User: I have a nanobody designed against the Flavobacterium translesion error-prone DNA polymerase V autoproteolytic subunit.

Target: MDIPFFPDGVSAGFPSPADDYCEQTISLDTEVFGNAPFTKFCVRVTGTSMKDAGIDHGDIVVVDKGIEPADHDIAVCVLNGEFTLKRLKVEKDSLWLLPENNQFKPIPIPKDADFEVWGIVTHTLKYHRKRK

Starting design: QVQLVESGGGLVQAGGSLRLSCAASGFTIEDKRSAWYRQAPGKEREWVAAINSRLGITRYADSVKGRFTISRDNAKNTVYLQMNSLKPEDTAVYYCNVKDFLGPGEVYDYWGQGTQVTVSA

In silico complex, binder last:
Amino acid sequence: MDIPFFPDGVSAGFPSPADDYCEQTISLDTEVFGNAPFTKFCVRVTGTSMKDAGIDHGDIVVVDKGIEPADHDIAVCVLNGEFTLKRLKVEKDSLWLLPENNQFKPIPIPKDADFEVWGIVTHTLKYHRKRK
Amino acid sequence: QVQLVESGGGLVQAGGSLRLSCAASGFTIEDKRSAWYRQAPGKEREWVAAINSRLGITRYADSVKGRFTISRDNAKNTVYLQMNSLKPEDTAVYYCNVKDFLGPGEVYDYWGQGTQVTVSA
């Protein structure tokens, strides 16, 4: 669904001719899901451990299972059957799940743990008004 | 039919080497956790090695670190365990395990039948 798009932004600041405003559109389906929607999932966030990455309780994250995981990615992971949202830290002999909130501690992944990266977070949908 | 089949076990003298293979059929292993476990007679099954994600990171029990190497070949849909500098305490049935985490509370857990490794003094 194509929606009007103003690429110059609100703070870019002075009026353009009206025709410039009307000629551009954006599709959020295309921007978010692109050509590969079958690897993408939406997950509701619970908790506050990723607050400093701009992800709050009640947000929705878009998760892509088609992306090869890397160090520093924000990921939905499974650790011993429990799903969690954290930043990956890949070191030579250790693997960590990092919160983005200094009130939470990094989680070392035990060598014998059932661990998997379920998918990589690409987008966050943030609600600035409470749902009715 | 979903199946894991181990092979490559046998009798070897201490200091020797064996390479175990685990061939998967009916599913692909590329994006799943693959691991080796072992069970000696009268003991509980213990974890030996794992590839812990699509990250390709390998992890080893302390008792085998530096001697064993886990790997996988996605094109052959096969997981391997290269066992070097074998010791009598490595004698066990070795099991291949693959886990597929489909969602919360939905885990498919695949096990092979096991292959015997015997290390003589």
């Amino acid at each position: 669904m194509d929606i009007p798009f103003f690429p110059d932004g609100v703070s870019a600041g002075f009026p353009s001719p009206a025709d410039d405003y009307c000629e551009q559109t954006i599709s959020l389906d295309t921007e978010v899901f692109g050509n590969a929607p079958f690897t993408k999932f939406c997950v509701r966030v619970t908790g506050t451990s990723m607050k400093d990455a701009g992800i709050d309780h009640g947000d929705i994250v878009v998760v892509d299972k088609g992306i090869e995981p890397a160090d520093h990615d924000i990921a939905v992971c499974v650790l011993n059957g429990e799903f969690t949202l954290k930043r990956l830290k890949v070191e030579k002999d250790s693997l960590w799940l990092l919160p983005e909130n200094n009130q939470f501690k990094p989680i070392p992944i035990p060598k014998d743990a059932d661990f998997e990266v379920w998918g990589i977070v690409t987008h966050t949908l943030k609600y600035h008004r409470k749902r009715k | 039919q979903v199946q894991l089949v181990e092979s490559g076990g046998g009798l070897v003298q201490a200091g020797g080497s064996l390479r175990l293979s685990c061939a998967a059929s009916g599913f692909t292993i590329e994006d799943k956790r693959s691991a080796w476990y072992r069970q000696a007679p009268g003991k509980e099954r213990e974890w030996v090695a794992a590839i812990n994600s699509r990250l390709g990171i390998t992890r080893y029990a302390d008792s085998v670190k530096g001697r064993f190497t886990i790997s996988r070949d996605n094109a052959k849909n096969t997981v391997y365990l290269q066992m070097n500098s074998l010791k009598p305490e490595d004698t066990a049935v070795y099991y291949c395990n693959v886990k597929d985490f489909l969602g919360p509370g939905e885990v498919y857990d695949y096990w092979g039948q096991g292959t015997q490794v015997t290390v003589s003094a």

How does it sit?

Expert: All structures and outcomes here are computed predictions, not assay results. Numbering is sequential along each chain, rather than by an antibody scheme.

The nanobody lies along target residues 109 to 118. Its R33 and K99 form salt bridges with target D114, and its D62 with target K111. In CDR2, R54 hydrogen-bonds to the target backbone, while L55 rests against target P69, L95 and V117. In CDR3, F101 contacts target V78, D114, E116 and W118, and P104 meets target F83.

User: Trial 1 is N52I, in CDR2. The asparagine only grazes target F115 and E116. What happens?

Expert: The modelled interface improves greatly. Isoleucine settles against both residues, and binder R54 and L102 gain hydrogen bonds to target W118. A nonpolar side chain probably suits the neighbouring phenylalanine better than an amide does. This becomes the parent sequence, the best so far and the basis for further mutations.

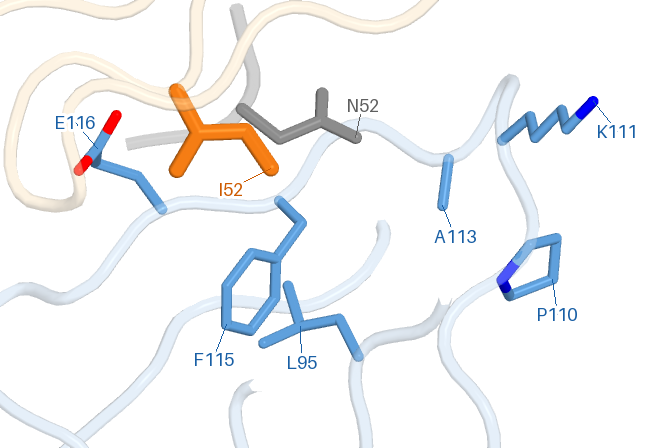
N52I beside target F115 and E116, with the old side chain gray, the new one orange and target residues blue. Only one of the repeated predictions is pictured each time, with dashes for its possible hydrogen bonds; the text goes by what most predictions agree on, which may be fewer bonds.

User: Trial 2 is L55W. This leucine now touches target P69, V90, L95 and V117.

Expert: It is a poorer predicted binder. Tryptophan reaches target L88 and F115 and hydrogen-bonds to the P69 backbone, but leaves L95. Binder R54 also loses contacts with target I67, P69 and E116, suggesting that the bulky ring displaces its neighbour.

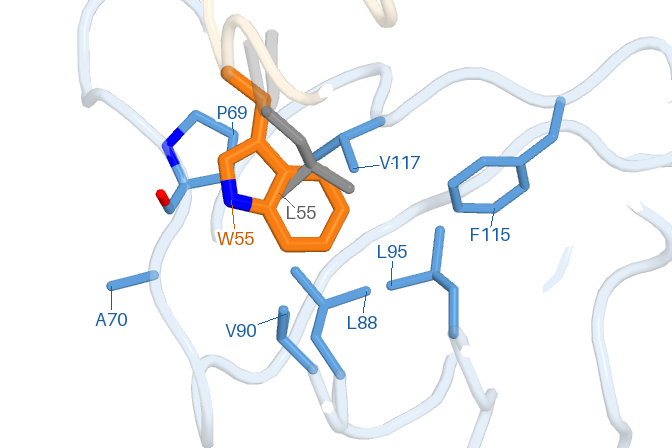
L55W with target P69, L88, V90, L95 and F115.

User: What about trial 3, S34A+I52N+L102I+V107S? I52 lies against target F115 and E116, L102's backbone bonds to target W118, and the others lack steady contacts.

Expert: These mutations are predicted to diminish binding sharply. N52 hydrogen-bonds to F115 and E116, but binder R54 and residue 102 lose their bonds to W118. Undoing trial 1 is a plausible cause, though not isolated here.

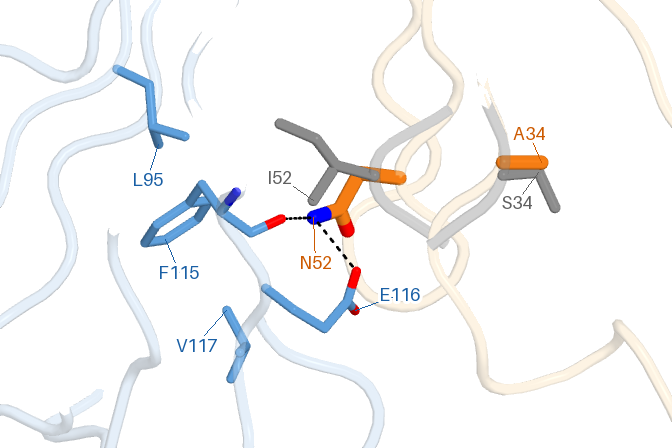
I52N and S34A, with target L95, F115, E116 and V117.

User: Trial 4 is R33Q+S53R+L55D+L102E. R33 pairs with target D114, L55 sits in the nonpolar patch, and the backbones of S53 and L102 bond to target E116 and W118.

Expert: The modelled interface deteriorates severely, and no reliable binding arrangement emerges. Removing a salt bridge and putting a charge among nonpolar residues could both hurt, but their effects cannot be separated.

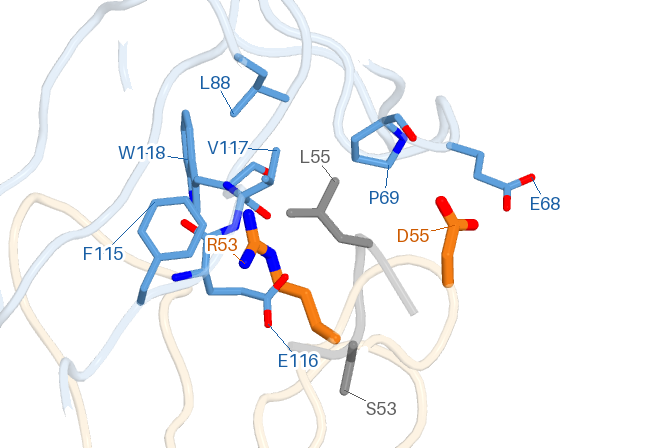
L55D and S53R overlaid on the parent's pose, near target P69, E116 and V117.

User: Trial 5 is P104A, at the CDR3 proline that meets target F83.

Expert: This is a far poorer predicted binder, with no dependable placement on the target. Proline probably both supplies a surface for the aromatic ring and restrains the loop, which alanine does less well.

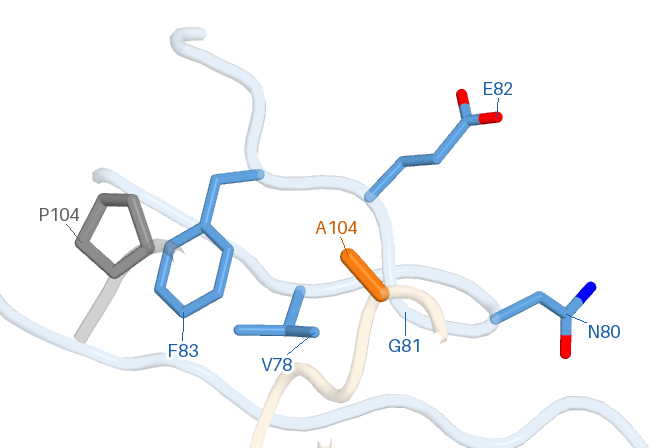
P104A overlaid on the parent's pose, near target V78 and F83.

User: And trial 6, L55F+K99Q+L102I+P104Y? In the target, L55 touches the nonpolar patch, K99 pairs with D114, L102 bonds to W118, and P104 meets F83.

Expert: Predicted binding falls steeply, and the model cannot place the nanobody with confidence. Losing the proline or the salt bridge may contribute, but no mutation can be singled out.

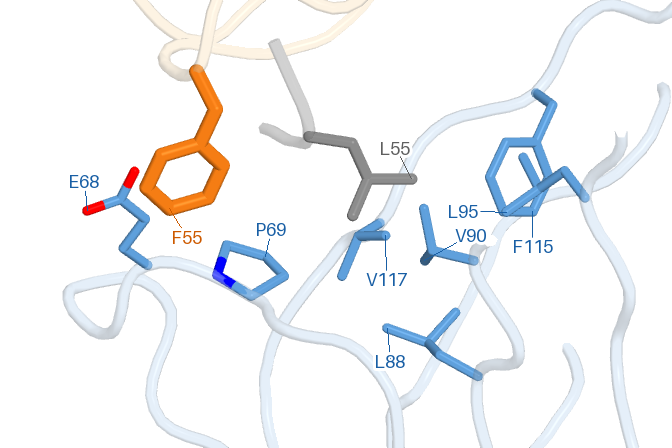
L55F overlaid on the parent's pose, near target P69, V90, L95 and V117.

User: Trial 7 is I52T+R54P+G103N+P104S. R54 bonds to target K65, I67, E116, V117 and W118; I52 contacts target F115 and E116; G103 brushes target F83 and W118; P104 rests on F83.

Expert: The result is a much poorer predicted binder whose position is uncertain. Proline has neither arginine's hydrogen-bonding side chain nor a backbone NH, so that network is probably lost, although the other mutations may matter too.

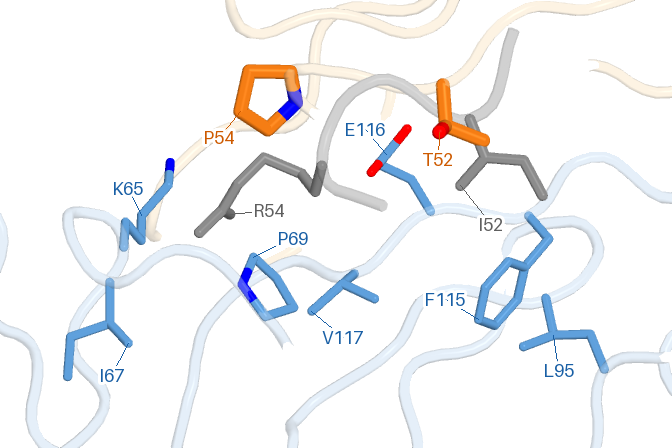
R54P and I52T overlaid on the parent's pose, near target K65, I67, F115 and E116.

User: Trial 8 is R33D+I51K+S53K+L102Y. R33 engages target A113 and D114, S53 and L102 bond to target E116 and W118, and I51 has no steady contact.

Expert: The modelled interface deteriorates badly, leaving no credible arrangement. Aspartate at 33 would be expected to repel D114, one possible cause among these mutations.

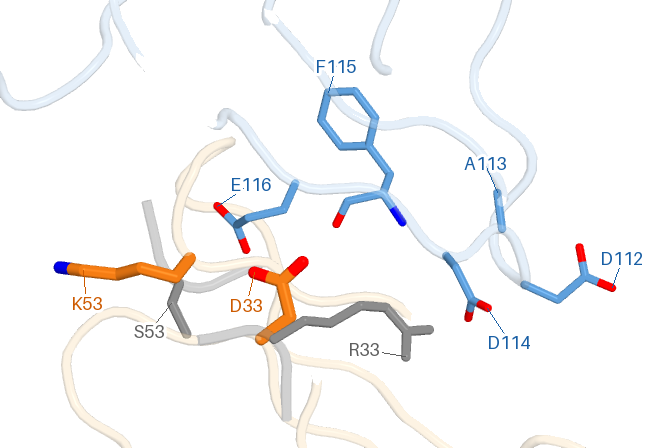
R33D and S53K overlaid on the parent's pose, near target A113, D114 and E116.

User: How about trial 9, R54I+F101M+L102S+P104Y? R54 holds its hydrogen-bond network, F101 lies on target V78 and E116, both F101 and L102 bond to target W118, and P104 meets target F83.

Expert: The combination is predicted to diminish binding greatly, with no trustworthy docking. Isoleucine cannot make arginine's side-chain bonds, and CDR3 loses two contacting rings of its original shape, so the cause is probably shared.

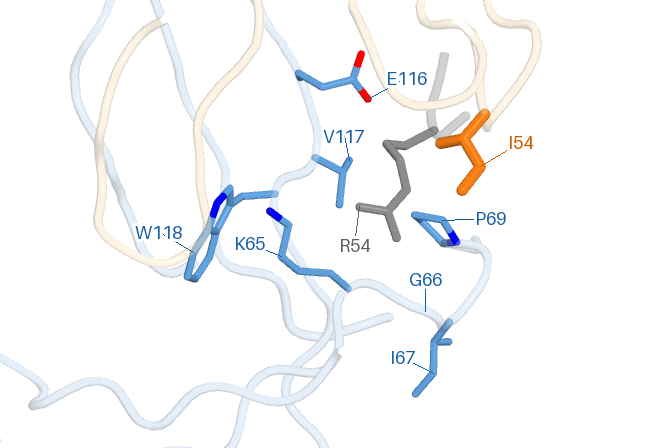
R54I overlaid on the parent's pose, near target K65, I67, E116 and W118.

User: Trial 10 is L55I, at the leucine against target P69, V90, L95 and V117.

Expert: The modelled interface deteriorates. Isoleucine keeps P69 and L95 but loses V117 and V90, the latter now touched by binder I57. Together with the tryptophan result, this suggests that the patch needs leucine's shape as well as its nonpolar character.

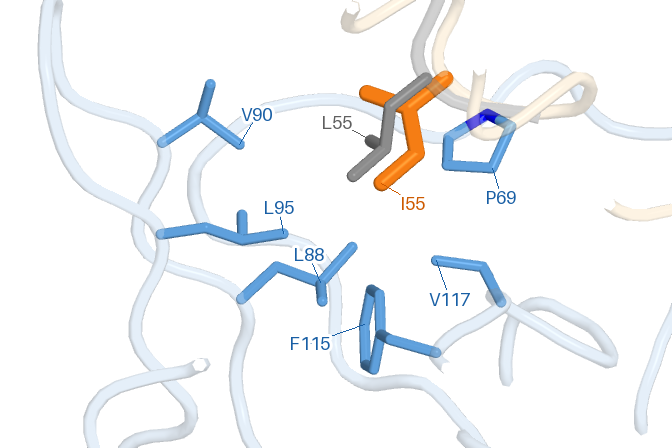
L55I with target P69, V90, L95 and V117.

User: Trial 11 is I52K, where isoleucine contacts target F115 and E116.

Expert: Lysine makes a far poorer predicted binder, with no settled pose. Although E116 is acidic, burying a charge beside F115 probably costs more than any attraction returns.

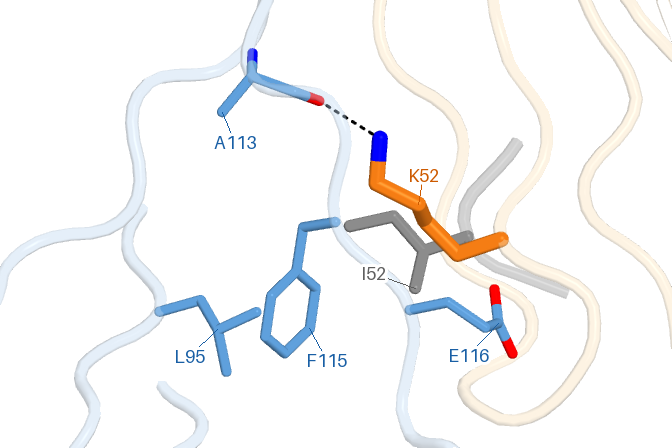
I52K with target L95, A113, F115 and E116.

User: Trial 12 is E106N, at a CDR3 residue without steady target contact.

Expert: Predicted binding is essentially unchanged, and the parent sequence stays. Asparagine also makes no lasting contact, which likely explains the tolerance, though binder L55 slips off target V90.

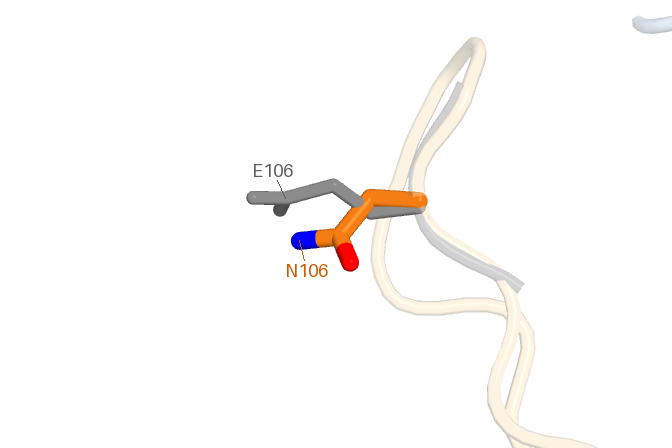
E106N, with no target residue close enough to be drawn.

User: Trial 13 is P104G, again at the proline against target F83.

Expert: The modelled interface deteriorates drastically, and the placement becomes unreliable. Like alanine, glycine lacks the ring, supporting the idea that proline's packing, rigidity or both are needed.

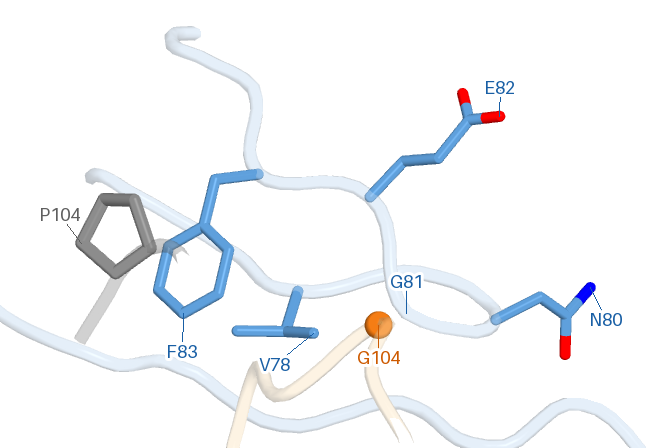
P104G overlaid on the parent's pose, near target V78 and F83.

User: Trial 14 is F101W. The phenylalanine lies on target V78 and E116, and its backbone bonds to target W118.

Expert: This is predicted to boost binding. Tryptophan keeps those contacts and adds target F83 and D114, so its larger ring probably fills available space. F101W joins N52I in the parent sequence.

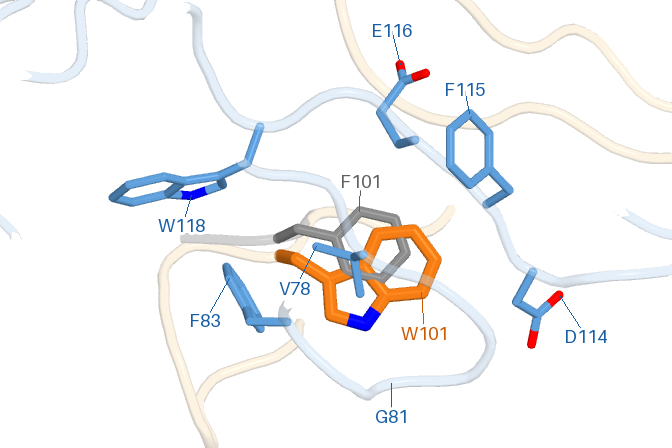
F101W with target V78, F83, D114, E116 and W118.

User: Trial 15 is L102I. In this parent sequence, the leucine only skims target K65 and W118.

Expert: The modelled interface holds about level, so the mutation is not kept. Isoleucine just brushes W118, and neither side chain seems to contribute much.

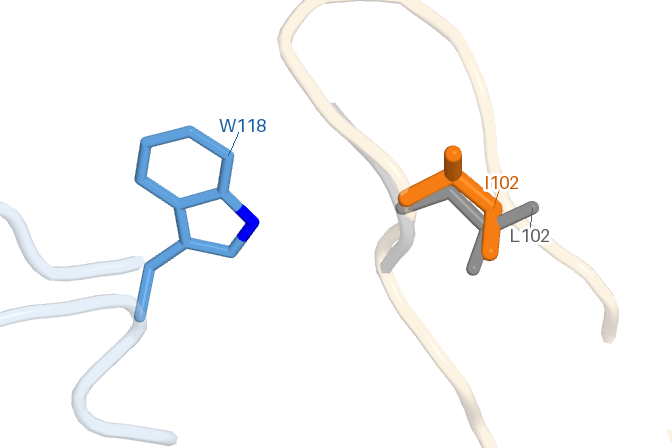
L102I beside target W118.

User: Trial 16 is S53Y+L102P+G103S+Y108I. S53's backbone bonds to target E116, L102 grazes target K65 and W118, G103 grazes target F83 and W118, and Y108 has no steady contact.

Expert: This is a better predicted binder, and all four mutations carry forward. Y53 keeps the backbone bond and also packs against E116. P102 and S103 remain marginal contacts, and I108 makes no steady one. Added packing or a stiffer CDR3 might explain the gain, but no mutation is isolated.

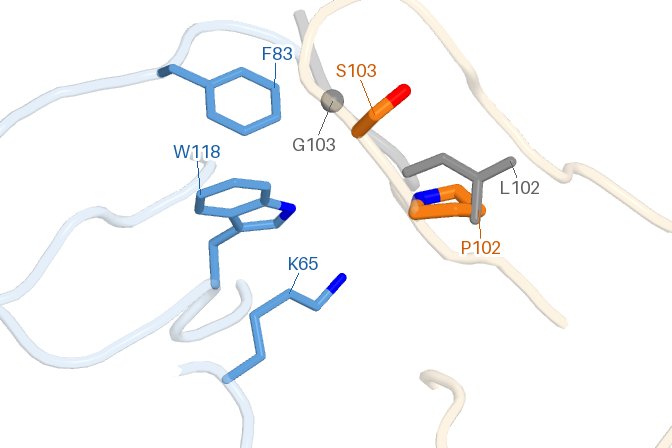
L102P and G103S with target K65, F83 and W118.

User: Which design is best overall?

Expert: The trial 16 design, carrying N52I+S53Y+F101W+L102P+G103S+Y108I. It is a far better predicted binder than the start, with a confidently modelled interface.

Final design: QVQLVESGGGLVQAGGSLRLSCAASGFTIEDKRSAWYRQAPGKEREWVAAIIYRLGITRYADSVKGRFTISRDNAKNTVYLQMNSLKPEDTAVYYCNVKDWPSPGEVIDYWGQGTQVTVSA

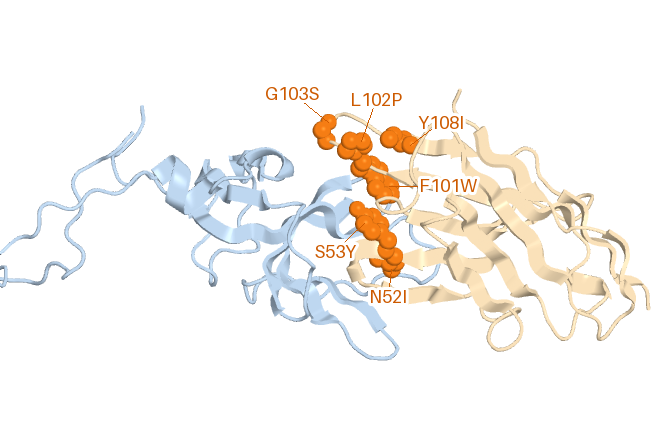
The final complex, with the target pale blue, the binder pale orange and side chains that differ from the start as orange spheres.

User: What does this target want from a binder?

Expert: The predictions favor well-fitted nonpolar side chains along the target's strands: isoleucine at binder position 52 against target F115, leucine at 55 against L95 and V117, tryptophan at 101 across V78 and F83, and proline at 104 against F83 and W118.

The best design also keeps R54 bonded to the target backbone, R33 and K99 paired with target D114, and D62 with target K111, though none of these binder residues is tested alone. Binder positions 102 and 106 appear to tolerate conservative changes.

The predictions argue against asparagine or lysine at 52, a bulkier or differently branched residue at 55, and replacing P104 with a small, flexible one.